# Mutating a minibinder against UPF0235 protein E6H58_05090

The target was the UPF0235 protein E6H58_05090 from Betaproteobacteria.

Target sequence: MTRRPVSSTSAWPCVRETKDGVVIDLSVVPGAKRTELSGVHDGALRVRLAAPPVDGKANDELLRWLAAELAQPRRAVSLLRGTSSRRKQVLVKVALADVLTWLLAQPSLH

Starting minibinder: QNQQQQERRRMLMMMRRILIMMTMMIMRARRNRKKGMSKEENERMTRRETRIQYFLIGLLAIVNQLLQQ

In silico complex, binder last:
Amino acid sequence: MTRRPVSSTSAWPCVRETKDGVVIDLSVVPGAKRTELSGVHDGALRVRLAAPPVDGKANDELLRWLAAELAQPRRAVSLLRGTSSRRKQVLVKVALADVLTWLLAQPSLH
Amino acid sequence: QNQQQQERRRMLMMMRRILIMMTMMIMRARRNRKKGMSKEENERMTRRETRIQYFLIGLLAIVNQLLQQ
């Protein structure tokens, strides 16, 4: 059995591989001018959202943005937890390798 | 600082861009499956592409670490 290369999920506690896709832990800050990734905070990806601090609108913007970032259709992205919380868990139906590639390409995380 | 540190950093930045581009090419190839390929052929190609992608991810992580020094 071949071991996975370095830089697996142990280096990124905010992501976990599951049979249904990749679960991503995020911490959101609504009311921003642009939706953008702004680092890792407390074991979660910190994301500023260009949406008012209304749960439905903030959640919709987060899911739309994440789908676009990972080049996945909107239906591949769903909120698992945190409908009314700044701390959220999102499931993305995408390969773990694609999420790791995306994380390693983000200038705000390096 | 000195010229050698700037040259090293520029080389690492170029390597990083190349590695990112290569991983994106694999992602795009996987999504644009060839016509007439059987399910078994698709799964085998996906496993090979994923193995290559993880190798490139490892290199990219190293380059990112070197850029932080």

All structures and effects on binding were computed rather than measured, so they may be mistaken.

## The connecting loop and the arginines of helix 1

The first design made S38G in the loop between the binder's two helices, where S38 had no lasting contact with the target. The binder with S38G was predicted to roughly match the starting sequence, which remained the reference, the best design so far. G38 made no contact either, which probably explains why the serine was not missed.

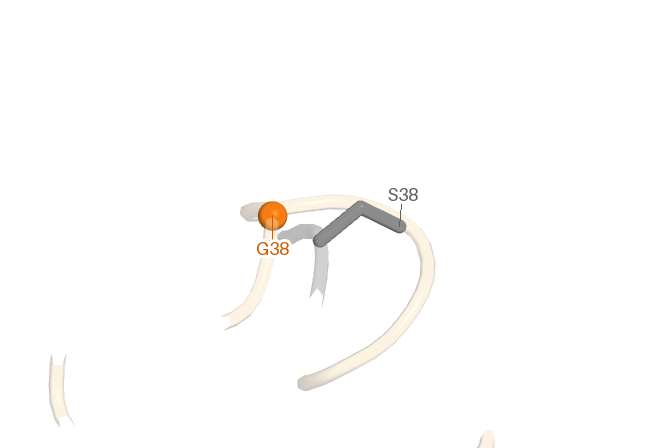
S38G, with no target residue near enough to draw; close-ups show the old side chain in gray, the new one in orange and target residues in blue. Each close-up shows one of several predicted models, with close polar atoms joined by dashes; some don't hold up in repeat predictions, and the text doesn't count them.

R16G removed a helix 1 side chain that hydrogen-bonded to the backbone of target L104 and A105 and rested against A105. With R16G, predicted binding came out far weaker than for the reference. The binder could no longer be placed reliably on the target. Arginine can donate hydrogen bonds to exposed carbonyls near the end of a helix, and glycine presumably lost that anchor while also loosening its own helix.

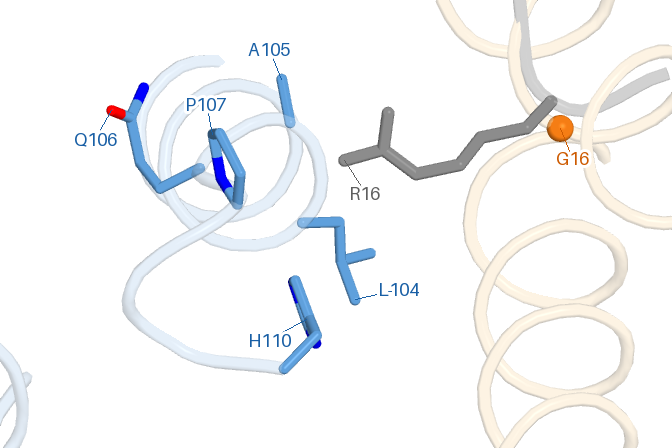
R16G beside target L104, A105, Q106, P107 and H110.

R16I replaced the same backbone-binding arginine with a branched hydrophobic residue. It left the design a far weaker binder in the prediction, again without a dependable pose. Isoleucine offers packing surface but no side-chain hydrogen bonds, so the two substitutions together suggested that this site needs arginine's reach and polar tip.

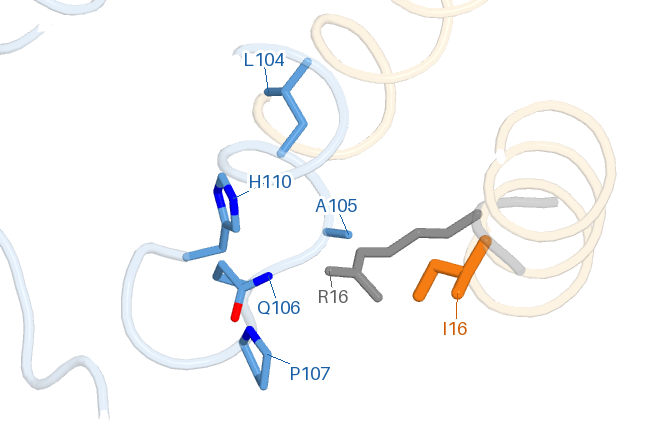
R16I, overlaid on the reference pose, with target L104, A105 and H110.

R30A shortened the binder arginine that formed a salt bridge with target D98. Taken alone, the R30A variant was expected to bind far less tightly than the reference. No trustworthy pose emerged. Alanine cannot pair with a carboxylate, so the salt bridge was likely a second anchor.

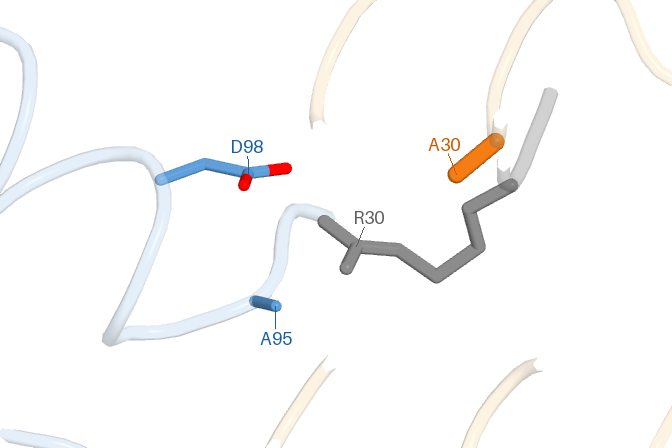
R30A near target A95 and D98.

## Across the face of the two helices

R16Y+L60D changed both the arginine bonded to the target backbone and a helix 2 leucine that lay against target L104. In the model, this pair within the binding region strongly disfavored binding. The complex had no well-defined arrangement. Losing R16 had already proved costly, and a charge beside a leucine may have added to the damage, but the effects were not separated.

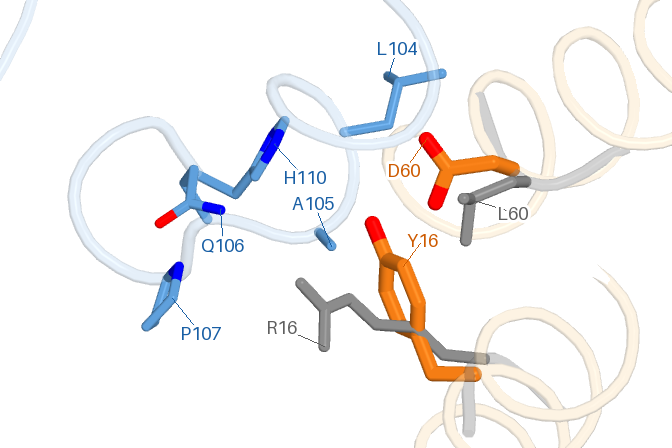
R16Y+L60D, overlaid on the reference pose, with target L104, A105 and H110.

T23R+R31K altered binder T23, which touched target T101, and binder R31, which contacted target A71 and hydrogen-bonded to its backbone. The binder with both mutations was predicted to underperform the reference by a wide margin. Its placement was uncertain. Arginine may have been too long or too charged beside T101, or lysine may have missed the backbone bond.

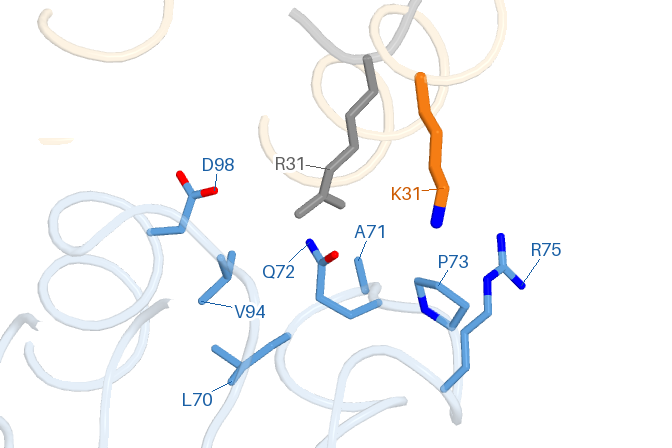
R31K, from T23R+R31K, with target residues including A71, Q72 and D98.

M27R+I57T replaced binder M27, which leaned on target D98, and binder I57, which packed against target A97 and L104. With this pair, computed binding came out much weaker than for the reference. No reliable contacts could be read. Arginine might seem a natural partner for D98, but any such benefit was apparently outweighed, perhaps by lost hydrophobic packing at either position.

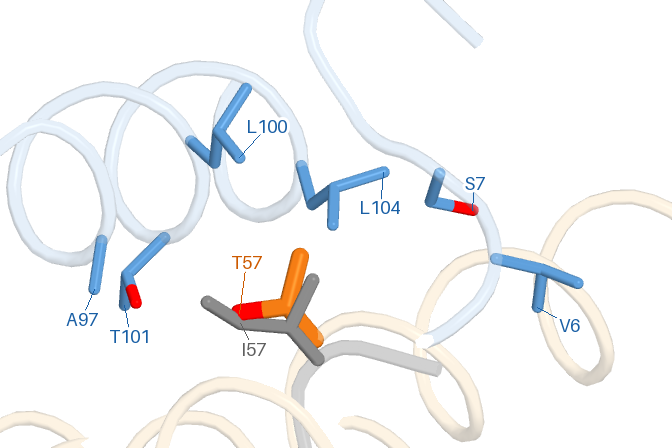
I57T, from M27R+I57T, overlaid on the reference pose near target A97, L100, T101 and L104.

## Around the salt bridge

A29M enlarged a helix 1 residue that had no persistent contact with the target. The mutation left the design a stronger predicted binder, and it became the reference for the designs that followed. M29 did not engage the target either. Elsewhere, binder N64 gained a hydrogen bond to target H110, and binder R31 stopped packing against target A71. The effect was presumably indirect, and the contacts did not reveal its cause.

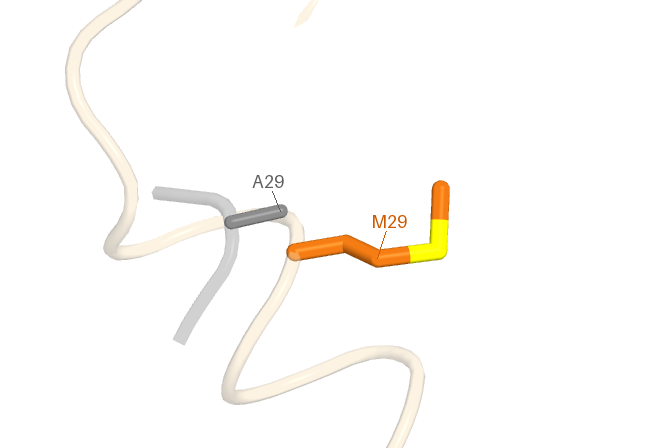
A29M, with no target residue close enough to show.

R30K kept the positive charge on the binder residue paired with target D98. Taken alone, the R30K variant was expected to bind less tightly than the new reference. K30 still formed the salt bridge, but binder A61 lost its packing against target L104, and the bond from binder N64 to target H110 disappeared. Arginine's longer, forked side chain may hold the binder in a position that lysine cannot reproduce.

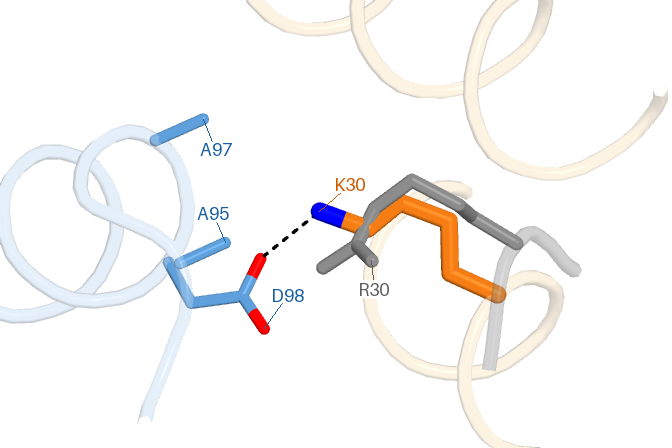
R30K with target A95, A97 and D98.

## Along helix 2

G58N added a side chain at a binder glycine that had no regular target contact. G58N was predicted to disfavor binding. N58 only grazed target V6, and binder N64 lost its hydrogen bond to target H110. A polar amide gains little beside a valine and may have nudged the helix.

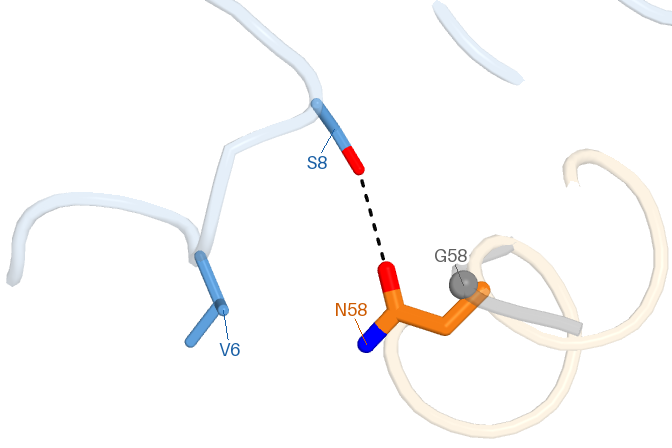
G58N near target V6 and S8.

R48I+Y54L changed binder R48, which did not engage the target, and binder Y54, which in this reference packed against target P5 and A97 and hydrogen-bonded to the A97 backbone. The binder with this pair greatly underperformed the reference in the prediction. It found no settled pose. Leucine lacks tyrosine's ring and hydroxyl, making Y54L the likelier cause, though R48I could have contributed.

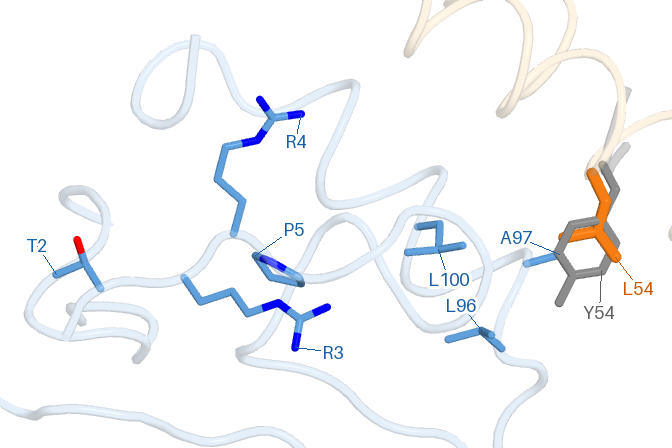
Y54L, from R48I+Y54L, with target R4, P5, L96 and A97.

N64L replaced the binder asparagine that hydrogen-bonded to the backbone of target L104 and both bonded to and touched target H110. With N64L, modelled binding came out far weaker than for the reference. L64 packed against both residues but could make neither bond. Binder R16 also lost its bond to target L104, while binder T23 and A61 lost their packing. Added hydrophobic contact seemed a poor substitute for an amide that helped position the binder.

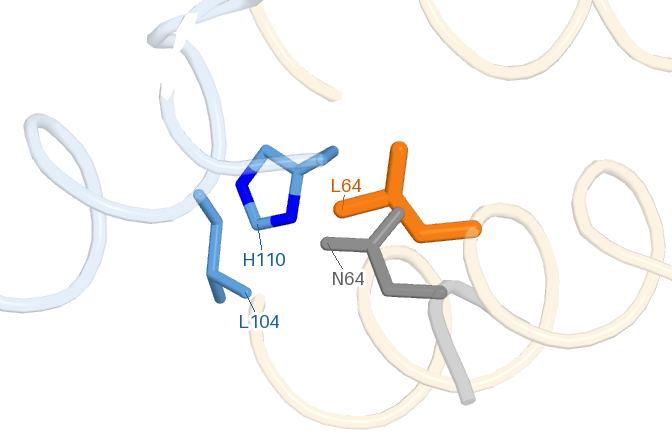
N64L against target L104 and H110.

R47Y put an aromatic ring at a helix 2 position with no sustained target contact. It left the design a much weaker binder by computation. Y47 likewise stayed off the target, while binder M27 gained contact with target T101 and binder N64 lost its bond to target H110. These small shifts did not explain so large a drop.

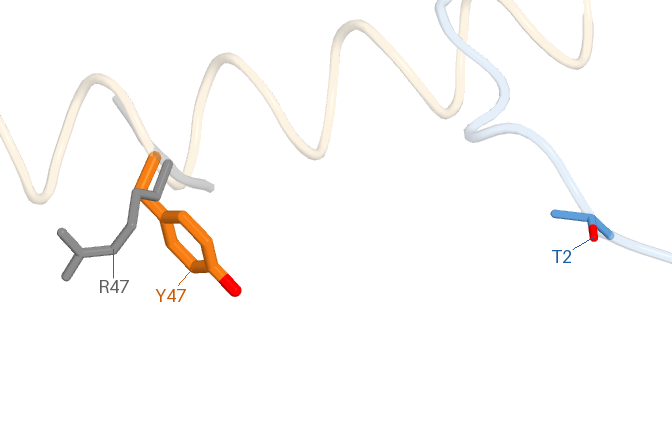
R47Y with target T2.

## The surface facing target A97, T101 and L104

T23L+Y54L placed leucines at binder T23, which touched target T101, and at binder Y54, which contacted target P5 and A97. This variant was expected to bind far less tightly than the reference. Its pose was too uncertain to interpret. Loss of the tyrosine was again a plausible cause, but this design could not reveal what T23L contributed.

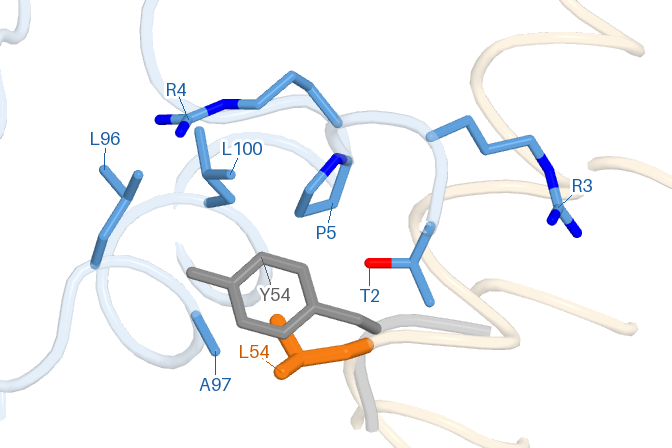
Y54L, from T23L+Y54L, with target R4, P5, A97 and L100.

Q1H+Y54L combined the same tyrosine replacement with a change at the binder's first residue, which had no stable target contact. The pair was computed to disfavor binding strongly, and again no convincing complex formed. Y54L was never tested alone, but three large losses with different partners pointed to a need for the tyrosine.

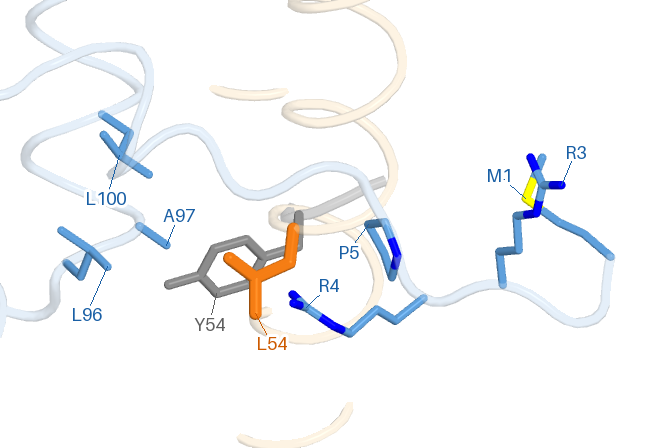
Y54L, from Q1H+Y54L, with target M1, R4, P5 and A97.

T23A trimmed the binder threonine that lay against target T101. The binder with T23A about matched the reference in predicted binding, and the mutation was not kept. A23 only brushed T101, and binder A61 lost its packing against target L104. The threonine hydroxyl therefore appeared dispensable.

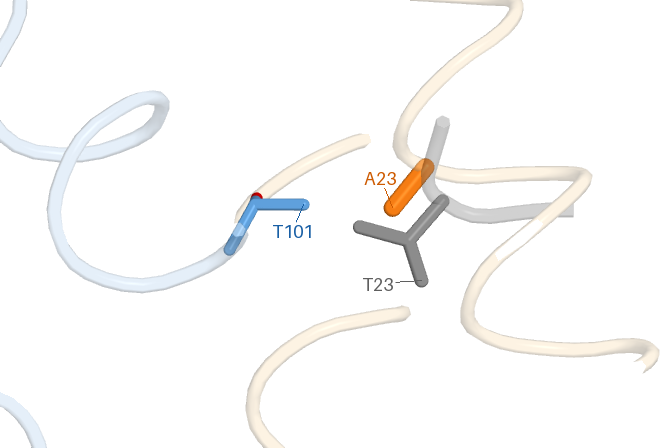
T23A opposite target T101.

M24T+L60M changed binder M24, which lightly touched target T101 and A105, and binder L60, which sat against target L104. With this pair, predicted binding came out far weaker than for the reference. T24 had no lasting contact, whereas M60 still reached L104. However, L104 lost both its backbone bond from binder R16 and its contact with binder A61. Threonine's poorer fit to a helix or methionine's different shape could have shifted the interface.

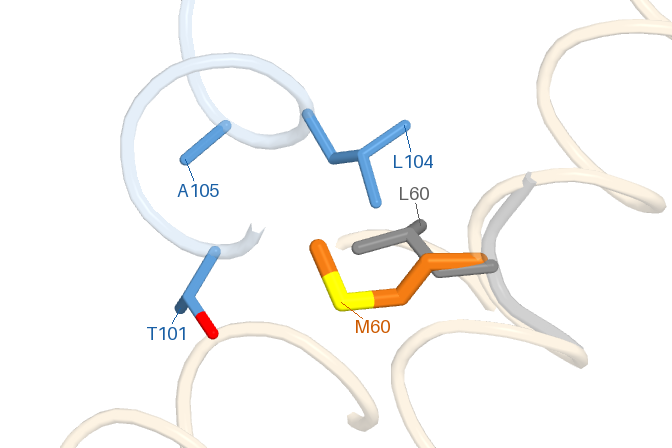
L60M, from M24T+L60M, with target T101, L104 and A105.

T23L+E49L introduced leucines at binder T23, the neighbor of target T101, and at binder E49, which made no consistent target contact. The pair left the design a stronger predicted binder, and both mutations joined A29M in the reference. L23 packed against T101, as binder M27 now did too, while L49 stayed off the target. Fuller hydrophobic cover of T101 may have helped, although an indirect effect of E49L could not be excluded. The hydrogen bond from binder N64 to target H110 was lost, suggesting that it was not essential.

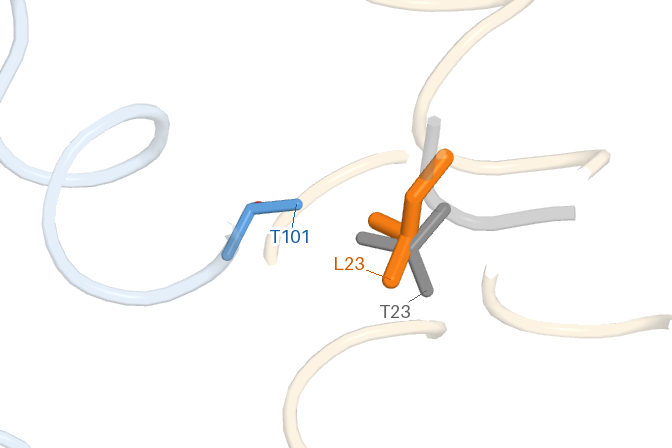
T23L, from T23L+E49L, beside target T101.

## The start of helix 1

Q6R added a positive charge at a binder position without a regular target partner. Taken alone, the Q6R variant was expected to bind about as tightly as the reference, and it was not carried forward. R6 made no lasting contact either, probably because it lay too far from the target.

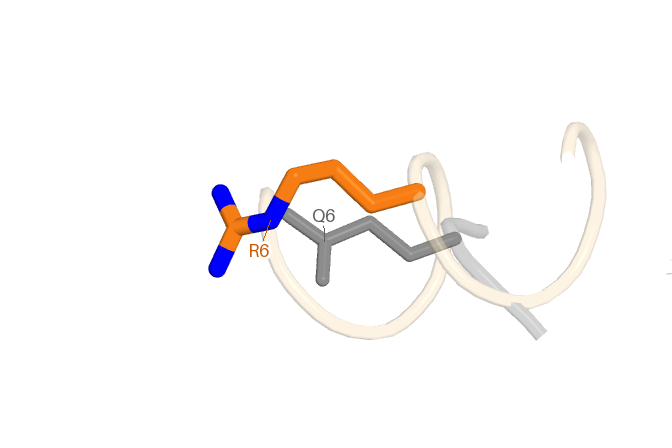
Q6R, with no target residue within drawing distance.

## The whole interface

The best design carried T23L+A29M+E49L. It was predicted to bind far better than the starting binder, and its interface was modelled with confidence.

Final sequence: QNQQQQERRRMLMMMRRILIMMLMMIMRMRRNRKKGMSKEENERMTRRLTRIQYFLIGLLAIVNQLLQQ

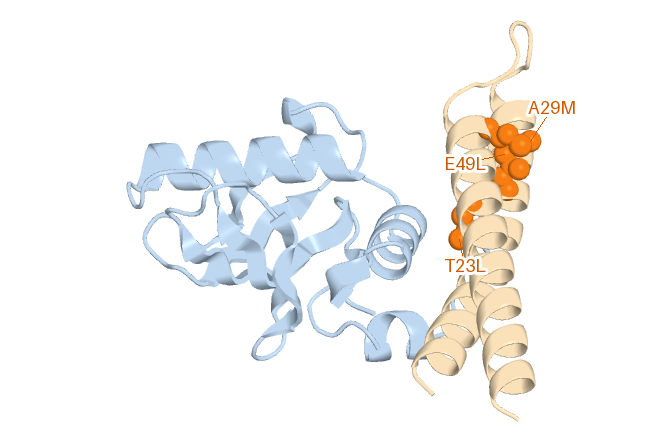
The final complex, with the target in pale blue, the binder in pale orange and the side chains changed by T23L+A29M+E49L as orange spheres.

The predictions favored a hydrophobic binder face held in place by polar anchors. On helix 1, they favored arginine at position 16 for the backbone of target L104 and A105, and arginine over lysine or alanine at position 30 for target D98. On helix 2, they favored asparagine at 64 for the target L104 backbone and probably tyrosine at 54 against target P5 and A97. Binder Q53, which was never mutated, hydrogen-bonded to target A97, D98 and T101.

Between these anchors, the favored design used nonpolar side chains: binder I20 against target A105, binder L23 and M27 against target T101, and binder I57, L60 and A61 around target L104. Position 23 also tolerated threonine or alanine. The predictions argued against trading the anchors for hydrophobic residues and, less certainly because those mutations mostly came in pairs, against adding charged or polar groups to this face. Positions outside the interface also deserved testing, since A29M improved predicted binding and R47Y sharply reduced it without either residue engaging the target.